# Minibinder design review: a bacterial DUF1844 domain-containing protein

The target was a DUF1844 domain-containing protein from Bacteria.

Target sequence: MQQQFSFGGKPTFLGFVQTMAANALIALGEVSNPLTGKQEVNLPQAKYAIDLLEMLKEKTQGNLTDDEQAELERVLTELRLKFVSVYNRLKEEVR

Starting binder sequence: SNKVPPKELVKQAKKSGLGSAYLFLLAELYAAGQVEYTIEDIAEILDAFFSDGDPNAPKTREQMIEFVSEHPELVEAHEKTLEKAKAAQ

Predicted complex (target, then binder):
């Protein structure tokens, strides 16, 4: 049974991180929603997904493998940059 | 009809810098029967990622190999897609 990525098997930490990251990407309008086919921005939903991942980082501090820690930090770094970029873009469009 | 073409999904995923996360979610939704993509669509998406020079490719390939090992139907669909392409020439 695969440790890092398994369908129909037990949940993994990285599987959950990937799911939340994907939800944030969809909410940021970075990728299409696979259920609707639409690419739309929902900043409150994106912020929630990012905040959830930050909460997980706090609650798991000192309890992750090196690979898990690195991937979580990479995901958060990318999502934070994208959130700021999208937020600034939308703020300029409102003006 | 309403679904985004596989090539466009790959393009979006690559541009995002978090393509493995997006593909993981897509694979989960496919396995749950919640998206309109065929096995041939999924095979096309995976082939594009395996042949990509993405700096994160080793980790992405490892995750996709693990996914494919749990879904042998995707390997079969990829081989059928190649056979159809050869026959059409």
């Amino acid at each position: 049974m695969q440790q890092q990525f398994s369908f129909g098997g037990k949940p993994t930490f990285l599987g959950f991180v990937q799911t939340m990251a994907a939800n944030a990407l969809i909410a940021l309008g970075e990728v299409s929603n696979p259920l609707t086919g639409k690419q739309e921005v929902n900043l409150p939903q994106a912020k929630y997904a990012i905040d959830l991942l930050e909460m997980l980082k706090e609650k798991t501090q000192g309890n992750l493998t090196d690979d898990e820690q690195a991937e979580l930090e990479r995901v958060l770094t990318e999502l934070r940059l994208k959130f700021v970029s999208v937020y600034n873009r939308l703020k300029e469009e409102v003006r | 009809s309403n679904k985004v073409p596989p090539k466009e999904l790959v393009k979006q995923a690559k541009k995002s810098g978090l393509g493995s996360a997006y593909l993981f979610l897509l694979a989960e939704l496919y396995a749950a029967g919640q998206v309109e993509y065929t096995i041939e669509d999924i095979a096309e998406i995976l082939d594009a990622f395996f042949s990509d020079g993405d700096p994160n490719a080793p980790k992405t390939r490892e995750q996709m190999i693990e996914f494919v090992s749990e879904h042998p139907e995707l390997v079969e669909a990829h081989e059928k897609t190649l056979e159809k392409a050869k026959a059409a020439q």

Every structure and binding outcome here came from computational prediction, with nothing measured.

## Trial 1

Leu18Val shortened a side chain in binder helix 2 that lay against the target's Leu25, Val75, Glu78 and Leu79. The predicted effect was strongly negative, and the starting design remained the running best. The variant could not be placed reliably on the target. Valine, shorter and branched near the backbone, probably could not fill this largely hydrophobic patch.

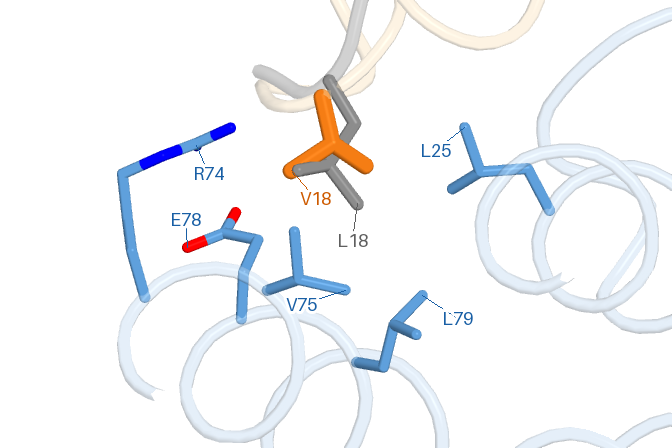
Leu18Val, with the old side chain in gray, the new one in orange, and target Leu25, Val75, Glu78 and Leu79 in blue. Only one of the repeated predictions is pictured each time, with dashes for its possible hydrogen bonds; the description keeps to bonds found in a majority of the models.

## Trial 2

In binder helix 4, Phe67Asp replaced a ring that touched target Phe7 with a small acid. The predicted effect was roughly neutral, and the substitution was not kept. Asp67 made no lasting contact and the binder shifted position, suggesting that the aromatic contact was dispensable in this design.

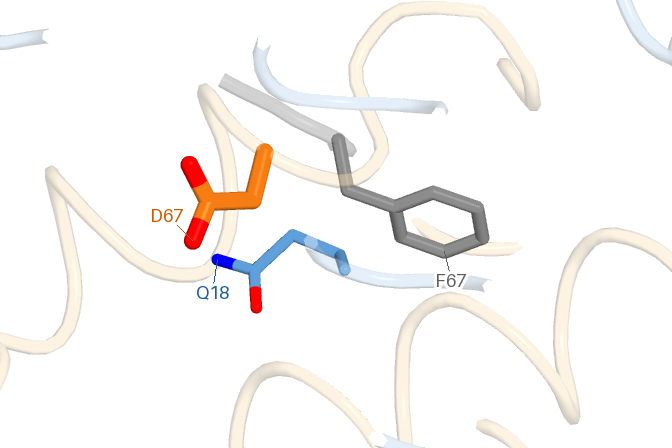
Phe67Asp near target Gln18, with the old binder overlaid on the new pose.

## Trial 3

Gln12Arg, Leu25Ile and Gln34Thr were made together. Binder Gln12, in helix 1, touched target Val31 and hydrogen-bonded to target Ser32 and Gln39. Binder Leu25 met target Ala22, and binder Gln34 grazed target Leu35. The predicted effect was sharply negative, leaving no dependable model of the complex. Arginine may have been too long for the site, though no substitution was tested separately.

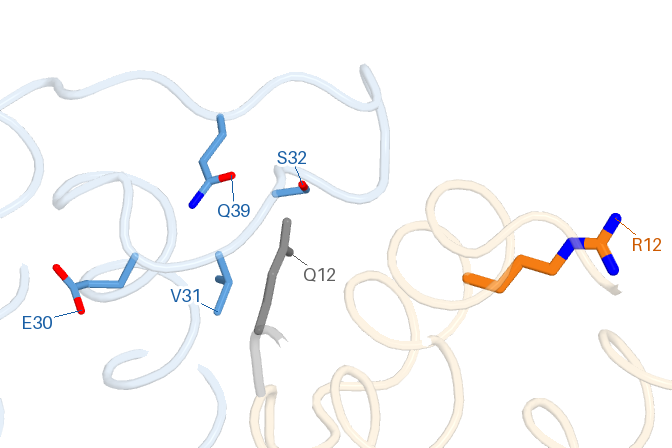
Gln12Arg overlaid on the earlier pose, beside target Val31, Ser32 and Gln39.

## Trial 4

This trial combined Ser16Val, Phe24Leu and Phe67Gly. Binder Ser16, in helix 1, rested on target Leu25 and hydrogen-bonded through its backbone to target Lys82. Binder Phe24 covered target Gly15 and Gln18, while binder Phe67 met target Phe7. The set had a strongly negative predicted effect, and no reliable pose emerged. Crowding by valine, the loss of two rings or a helix loosened by glycine could each have contributed.

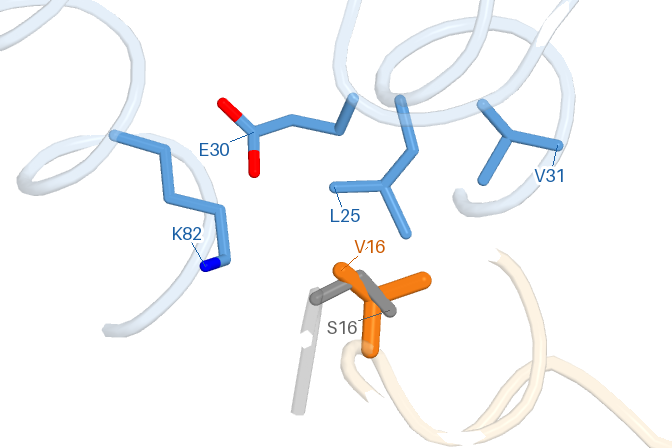
Ser16Val with target Leu25, Val31 and Lys82.

## Trial 5

Ser16Gly alone removed the small binder side chain next to target Leu25 and Lys82. Its predicted effect was negative by a wide margin, and the binder's placement became uncertain. Glycine can still make a backbone hydrogen bond, so lost packing or added flexibility at the end of helix 1 seemed the likelier cause.

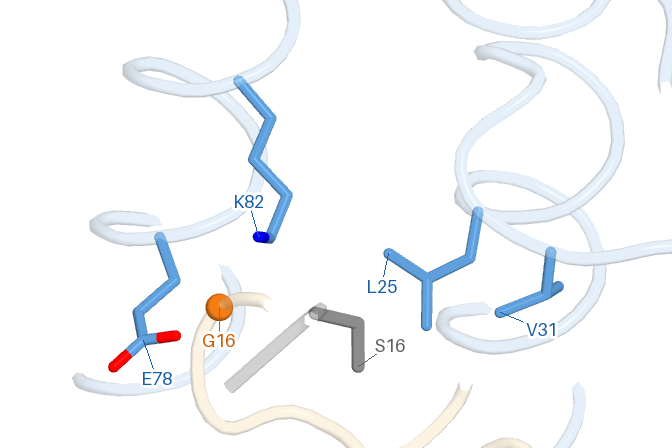
Ser16Gly among target Leu25, Val31, Glu78 and Lys82.

## Trial 6

Leu18Lys, Tyr22Glu and Ala27Ile all fell in binder helix 2. Leu18 occupied the patch around target Leu25, Tyr22 touched target Val31 and hydrogen-bonded to the backbone of target Ser32, and Ala27 met target Phe7. A strongly negative predicted effect followed, with no credible pose. Placing charges against nonpolar surfaces was a plausible cause, though the three changes could not be separated.

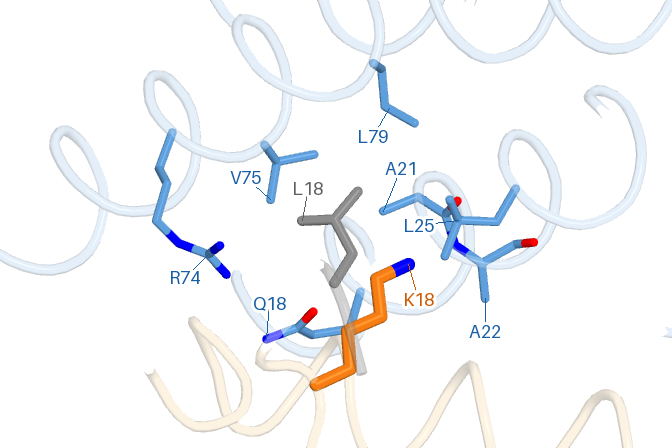
Leu18Lys overlaid on the earlier pose, near target Leu25, Arg74, Val75 and Leu79.

## Trial 7

Leu18Met, Ala21Pro and Leu25Met altered the binder residues facing, respectively, the target's Leu25 patch, Gln18 and Ala22. The predicted effect was heavily negative.

Met18 nevertheless kept leucine's partners and added target Lys82, Pro21 added target Ala21 and Ala22, and Met25 added target Asn23 and Ile26. Binder Glu28 gained a hydrogen bond to the backbone of target Phe7, while binder Ser16 lost its packing on target Leu25. These mostly broader contacts did not explain the result. Proline may have strained the helix, or the flexible methionines may have fitted less precisely.

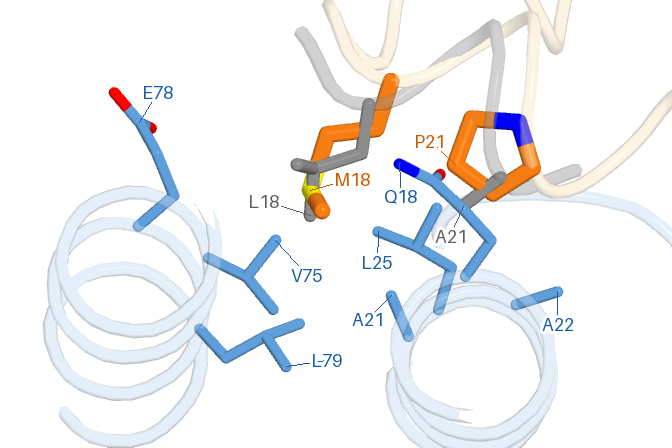
Leu18Met and Ala21Pro against target Gln18, Ala22, Leu25 and Leu79.

## Trial 8

Val4Thr, Ser16Trp and Phe67Val came next. Binder Val4, in a loop, touched target Gly37; binder Ser16 adjoined target Leu25 and Lys82; and binder Phe67 met target Phe7. Together they had a strongly negative predicted effect and gave no trustworthy pose. Tryptophan was probably too large for a site that seemed to suit serine's size, although it was not tested alone.

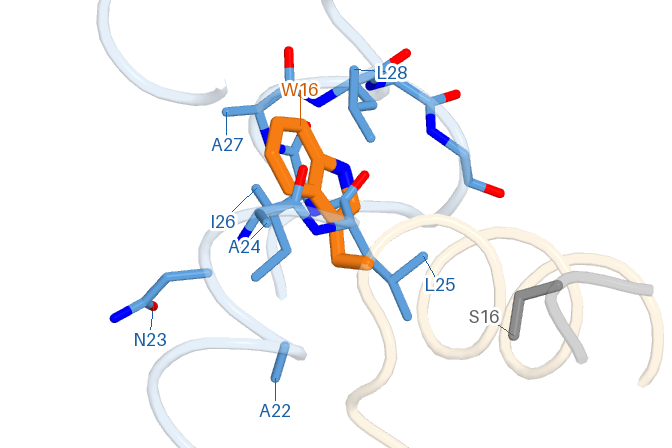
Ser16Trp overlaid on the earlier pose, by target Leu25, Ile26 and Gly29.

## Trial 9

Ala21Ser, Phe24Tyr and Ala27Leu changed binder helix 2, where Ala21 touched target Gln18, Phe24 covered target Gly15 and Gln18, and Ala27 met target Phe7. The predicted effect was positive, and all three substitutions entered the running best.

Ser21 kept its packing and added a hydrogen bond to target Gln18. Tyr24 retained the old ring's partners and reached target Phe7, which binder Leu27 also touched. A small hydroxyl paired with the glutamine amide offered a reasonable explanation, but the gain belonged to the whole set.

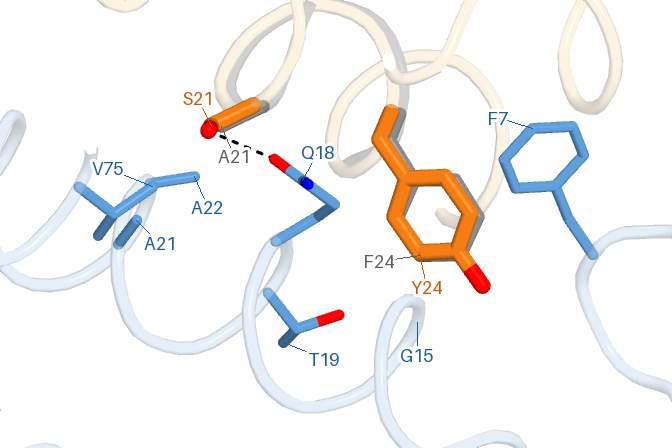
Phe24Tyr and Ala21Ser with target Phe7, Gly15 and Gln18.

## Trial 10

The new running best received Leu18Gln, Glu28Asp and Leu29Ser. In the binder, Leu18 filled the patch around target Leu25, Glu28 leaned on target Phe7, and Leu29 lay against target Pro34 and Leu35. The predicted effect proved strongly negative, and the complex could not be modelled with confidence. Making both leucines polar probably weakened two separate hydrophobic contacts.

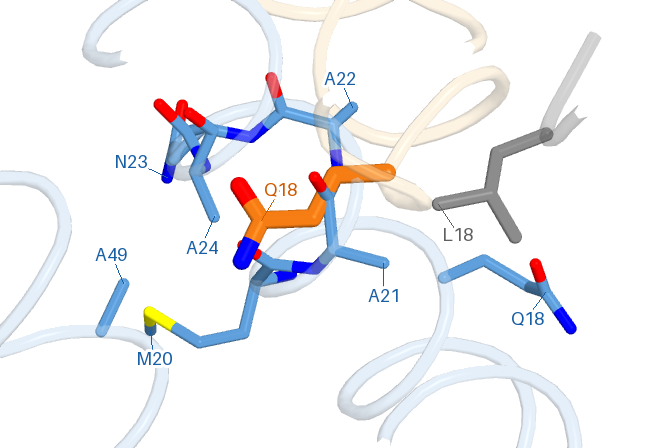
Leu18Gln overlaid on the earlier pose, near target Gln18, Ala21 and Ala22.

## Trial 11

Tyr24Phe was joined by Gln34Met and Met64Leu. Binder Tyr24 touched target Phe7, Gly15 and Gln18, binder Gln34 brushed target Leu35, and binder Met64 had no regular partner. The predicted effect was negative, so the running best stood.

Phe24 lost target Gly15, although Met34 settled against target Leu35 and the backbone of binder Ser21 gained a hydrogen bond to target Gln18. The tyrosine hydroxyl may have helped seat the ring in this pose, but either accompanying substitution could also have been responsible.

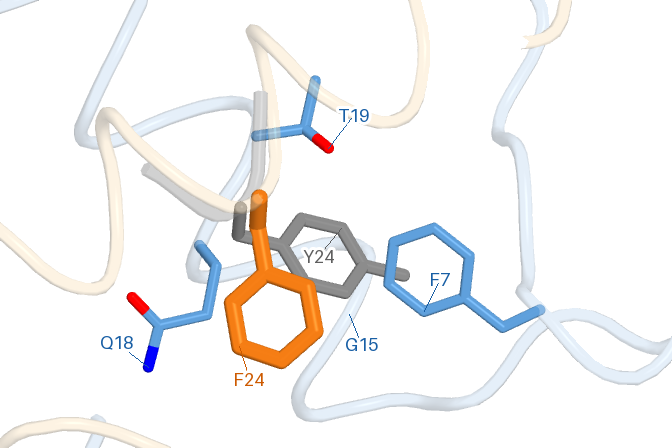
Tyr24Phe beside target Phe7, Gly15, Gln18 and Thr19.

## Trial 12

Val4Thr, Ser16Gly and Gln34Tyr replaced binder residues that had, in turn, touched target Gly37, engaged target Leu25 and Lys82, and skimmed target Leu35. The result was a large negative predicted effect, with no well-defined pose. Ser16Gly had done similar harm alone in trial 5, making it the leading suspect.

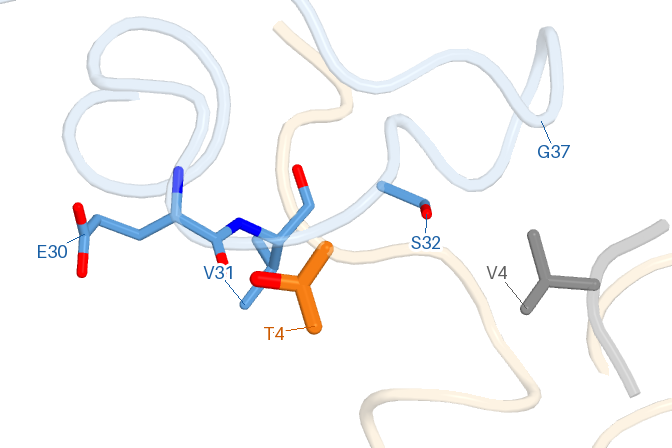
Val4Thr overlaid on the earlier pose, near target Val31, Ser32 and Gly37.

## Trial 13

Ser20Arg, Glu70Asp and His78Leu involved little existing contact. Binder Ser20, in helix 2, only grazed target Gln18, while the binder's loop residue Glu70 and helix 5 residue His78 had no consistent partners. Their predicted effect was positive, and all three were carried forward.

The binder shifted, and its Leu27 and Glu28 came away from target Phe7. Arg20 still only grazed target Gln18, and neither Asp70 nor Leu78 held a contact. The gain may have reflected the new seating, as the local contacts did not account for it.

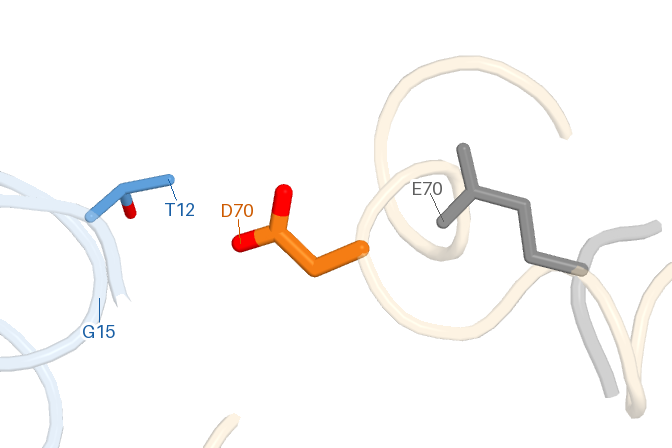
Glu70Asp near target Thr12 and Gly15, with the old binder overlaid on the new pose.

## Trial 14

Arg61Leu changed a residue in binder helix 4 that had no lasting contact with the target. With a positive predicted effect, it joined the running best. Leu61 made no lasting contact either, so any benefit was presumably indirect, perhaps through the binder's own packing or its reduced positive charge.

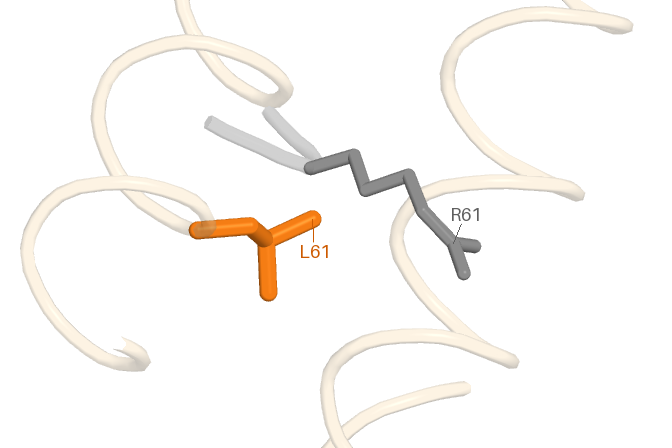
Arg61Leu, with the old binder overlaid on the new pose and no target residue close enough to draw.

## Trial 15

This trial brought together Tyr24Phe, Glu28Gly and Asp70Glu. Binder Tyr24 now covered target Gly15 and Gln18, binder Glu28 brushed target Thr19, and binder Asp70 skimmed target Gly8 and Gly9. The predicted effect was about neutral, and the running best was retained.

Phe24 kept both partners, while Gly28 lightly touched target Gly8 and Gly9 and Glu70 grazed target Lys10. Binder Leu25, Ala32 and Lys59 gained packing on target Thr19, Ser6 and Asp67, respectively. The tyrosine hydroxyl seemed unnecessary here, unless these gains masked its loss.

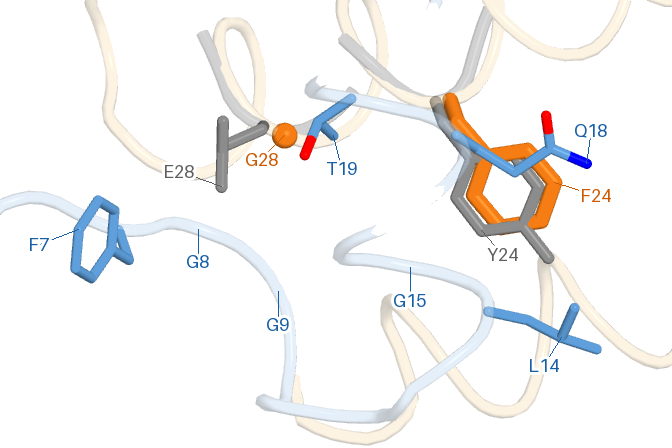
Tyr24Phe and Glu28Gly with target Gly8, Gly9, Gly15, Gln18 and Thr19.

## Trial 16

The substitutions were Glu28Tyr, Gln63Leu and His71Gln. Binder Glu28 just reached target Thr19, binder Gln63 rested on target Leu14, and binder His71 had no stable partner. The set was essentially neutral in its predicted effect and was not adopted.

Tyr28 lay against target Phe7, Gln71 brushed target Ser6 and Phe7, and binder Asp70 hydrogen-bonded to the backbone of target Gly8. Leu63 kept only slight contact with target Leu14, so gains and losses may have cancelled.

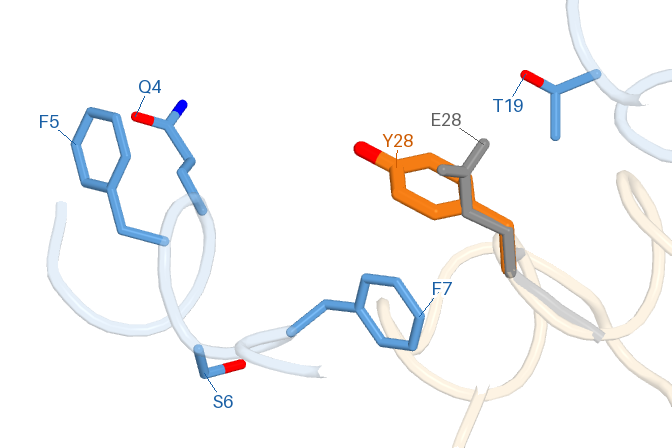
Glu28Tyr beside target Ser6, Phe7 and Thr19.

## Trial 17

Ala31Arg, Lys59Gly and Asp70Leu each altered a charge on the binder. Ala31 had no regular contact, Lys59 in helix 4 formed a salt bridge with target Asp67, and Asp70 grazed target Gly8 and Gly9. The predicted effect was strongly negative.

Arg31 hydrogen-bonded to the backbone of target Gly8, but Gly59 and Leu70 held no contacts. The pose moved, separating binder Arg20 from both its salt-bridge partner, target Glu71, and the like-charged target Arg74. Losing the salt bridges probably outweighed the new bond, and glycine may also have weakened helix 4.

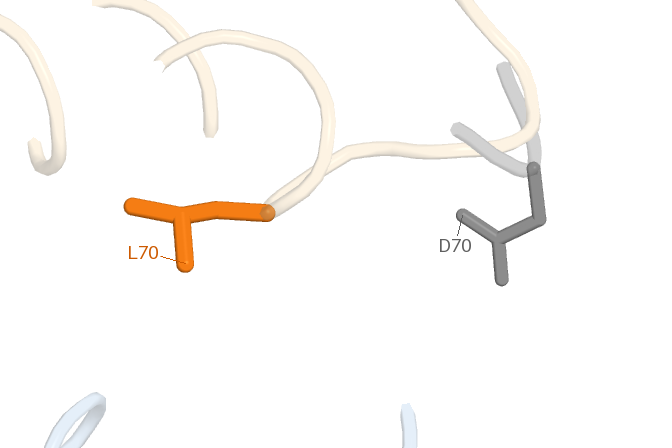
Asp70Leu, with the old binder overlaid on the new pose and no target residue near enough to show.

## Trial 18

Tyr24Arg alone exchanged the binder ring over target Gly15 and Gln18 for a flexible, charged chain. It had a negative predicted effect. Arg24 kept both partners and hydrogen-bonded to target Gln18, but binder Ser21 lost its own bond to that residue, and binder Arg20 left target Glu71 and Arg74. A flat ring probably suited the surface over the glycine better and left neighbouring polar contacts undisturbed.

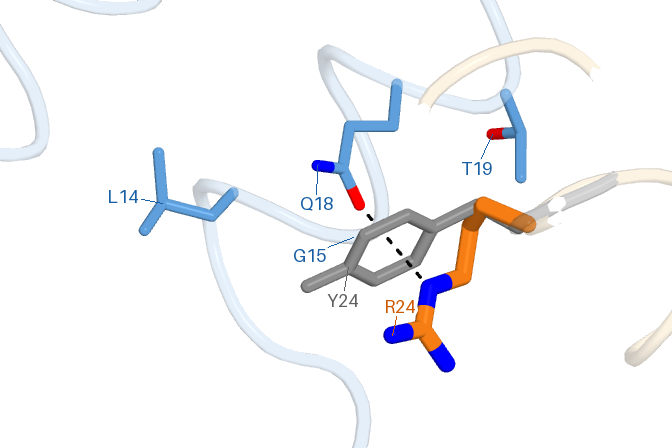
Tyr24Arg against target Leu14, Gly15, Gln18 and Thr19.

## Trial 19

Gln12Thr came with Ala32Asn and Glu66Arg. Binder Gln12 touched target Val31 and hydrogen-bonded to target Ser32, binder Ala32 had no steady partner, and binder Glu66 rested on target Thr12. The predicted effect was close to neutral, leaving the running best unchanged.

Thr12 kept target Val31 but lost the hydrogen bonds, Asn32 brushed target Phe7, and Arg66 held no contact. A new hydrogen bond from binder Tyr22 to target Ser32 may have compensated.

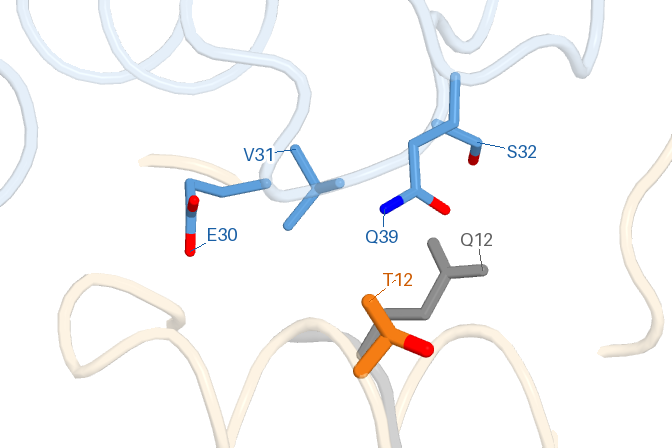
Gln12Thr with target Val31, Ser32 and Gln39.

## The final design and what the predictions favor

The overall best design came from trial 14 and was predicted to be far better than the start. It carried Ser20Arg, Ala21Ser, Phe24Tyr, Ala27Leu, Arg61Leu, Glu70Asp and His78Leu.

Final binder sequence: SNKVPPKELVKQAKKSGLGRSYLYLLLELYAAGQVEYTIEDIAEILDAFFSDGDPNAPKTLEQMIEFVSDHPELVEALEKTLEKAKAAQ

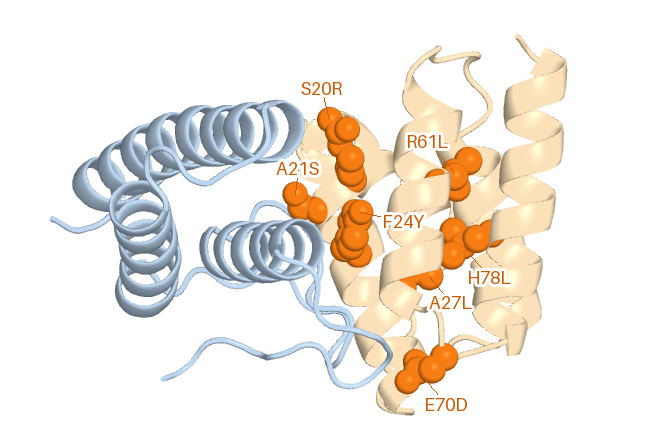
The final complex, with the target in pale blue, the binder in pale orange and side chains that differ from the start as orange spheres.

Binder helix 2 and the end of helix 1 carried the core of the modelled interface. The predictions favor leucine at binder position 18, against target Leu25, Val75, Glu78 and Leu79, and serine at 16, beside target Leu25 and Lys82. Every variant that altered either fared far worse, although only Leu18Val and Ser16Gly were tested alone. They also favor an aromatic ring at binder position 24, over target Gly15 and Gln18.

Combined substitutions gave more tentative support to a small hydrogen-bonding residue at binder position 21 for target Gln18, tyrosine at 22 for target Val31 and Ser32, and leucines at 25 and 29 for target Ala22, Pro34 and Leu35. The same caution applies to positive charges at binder positions 20 and 59, opposite target Glu71 and Asp67. Binder Leu61 is favored despite lacking a direct contact, while binder position 12 tolerated threonine and position 28 accepted glycine or tyrosine.

The predictions argue against shortening binder Leu18 or making it polar, against glycine or bulk at 16, and against arginine at 24. Extra contacts around target Phe7 and Gly8 brought no consistent predicted gain, so preserving the hydrophobic core contacts and the salt bridges should come first.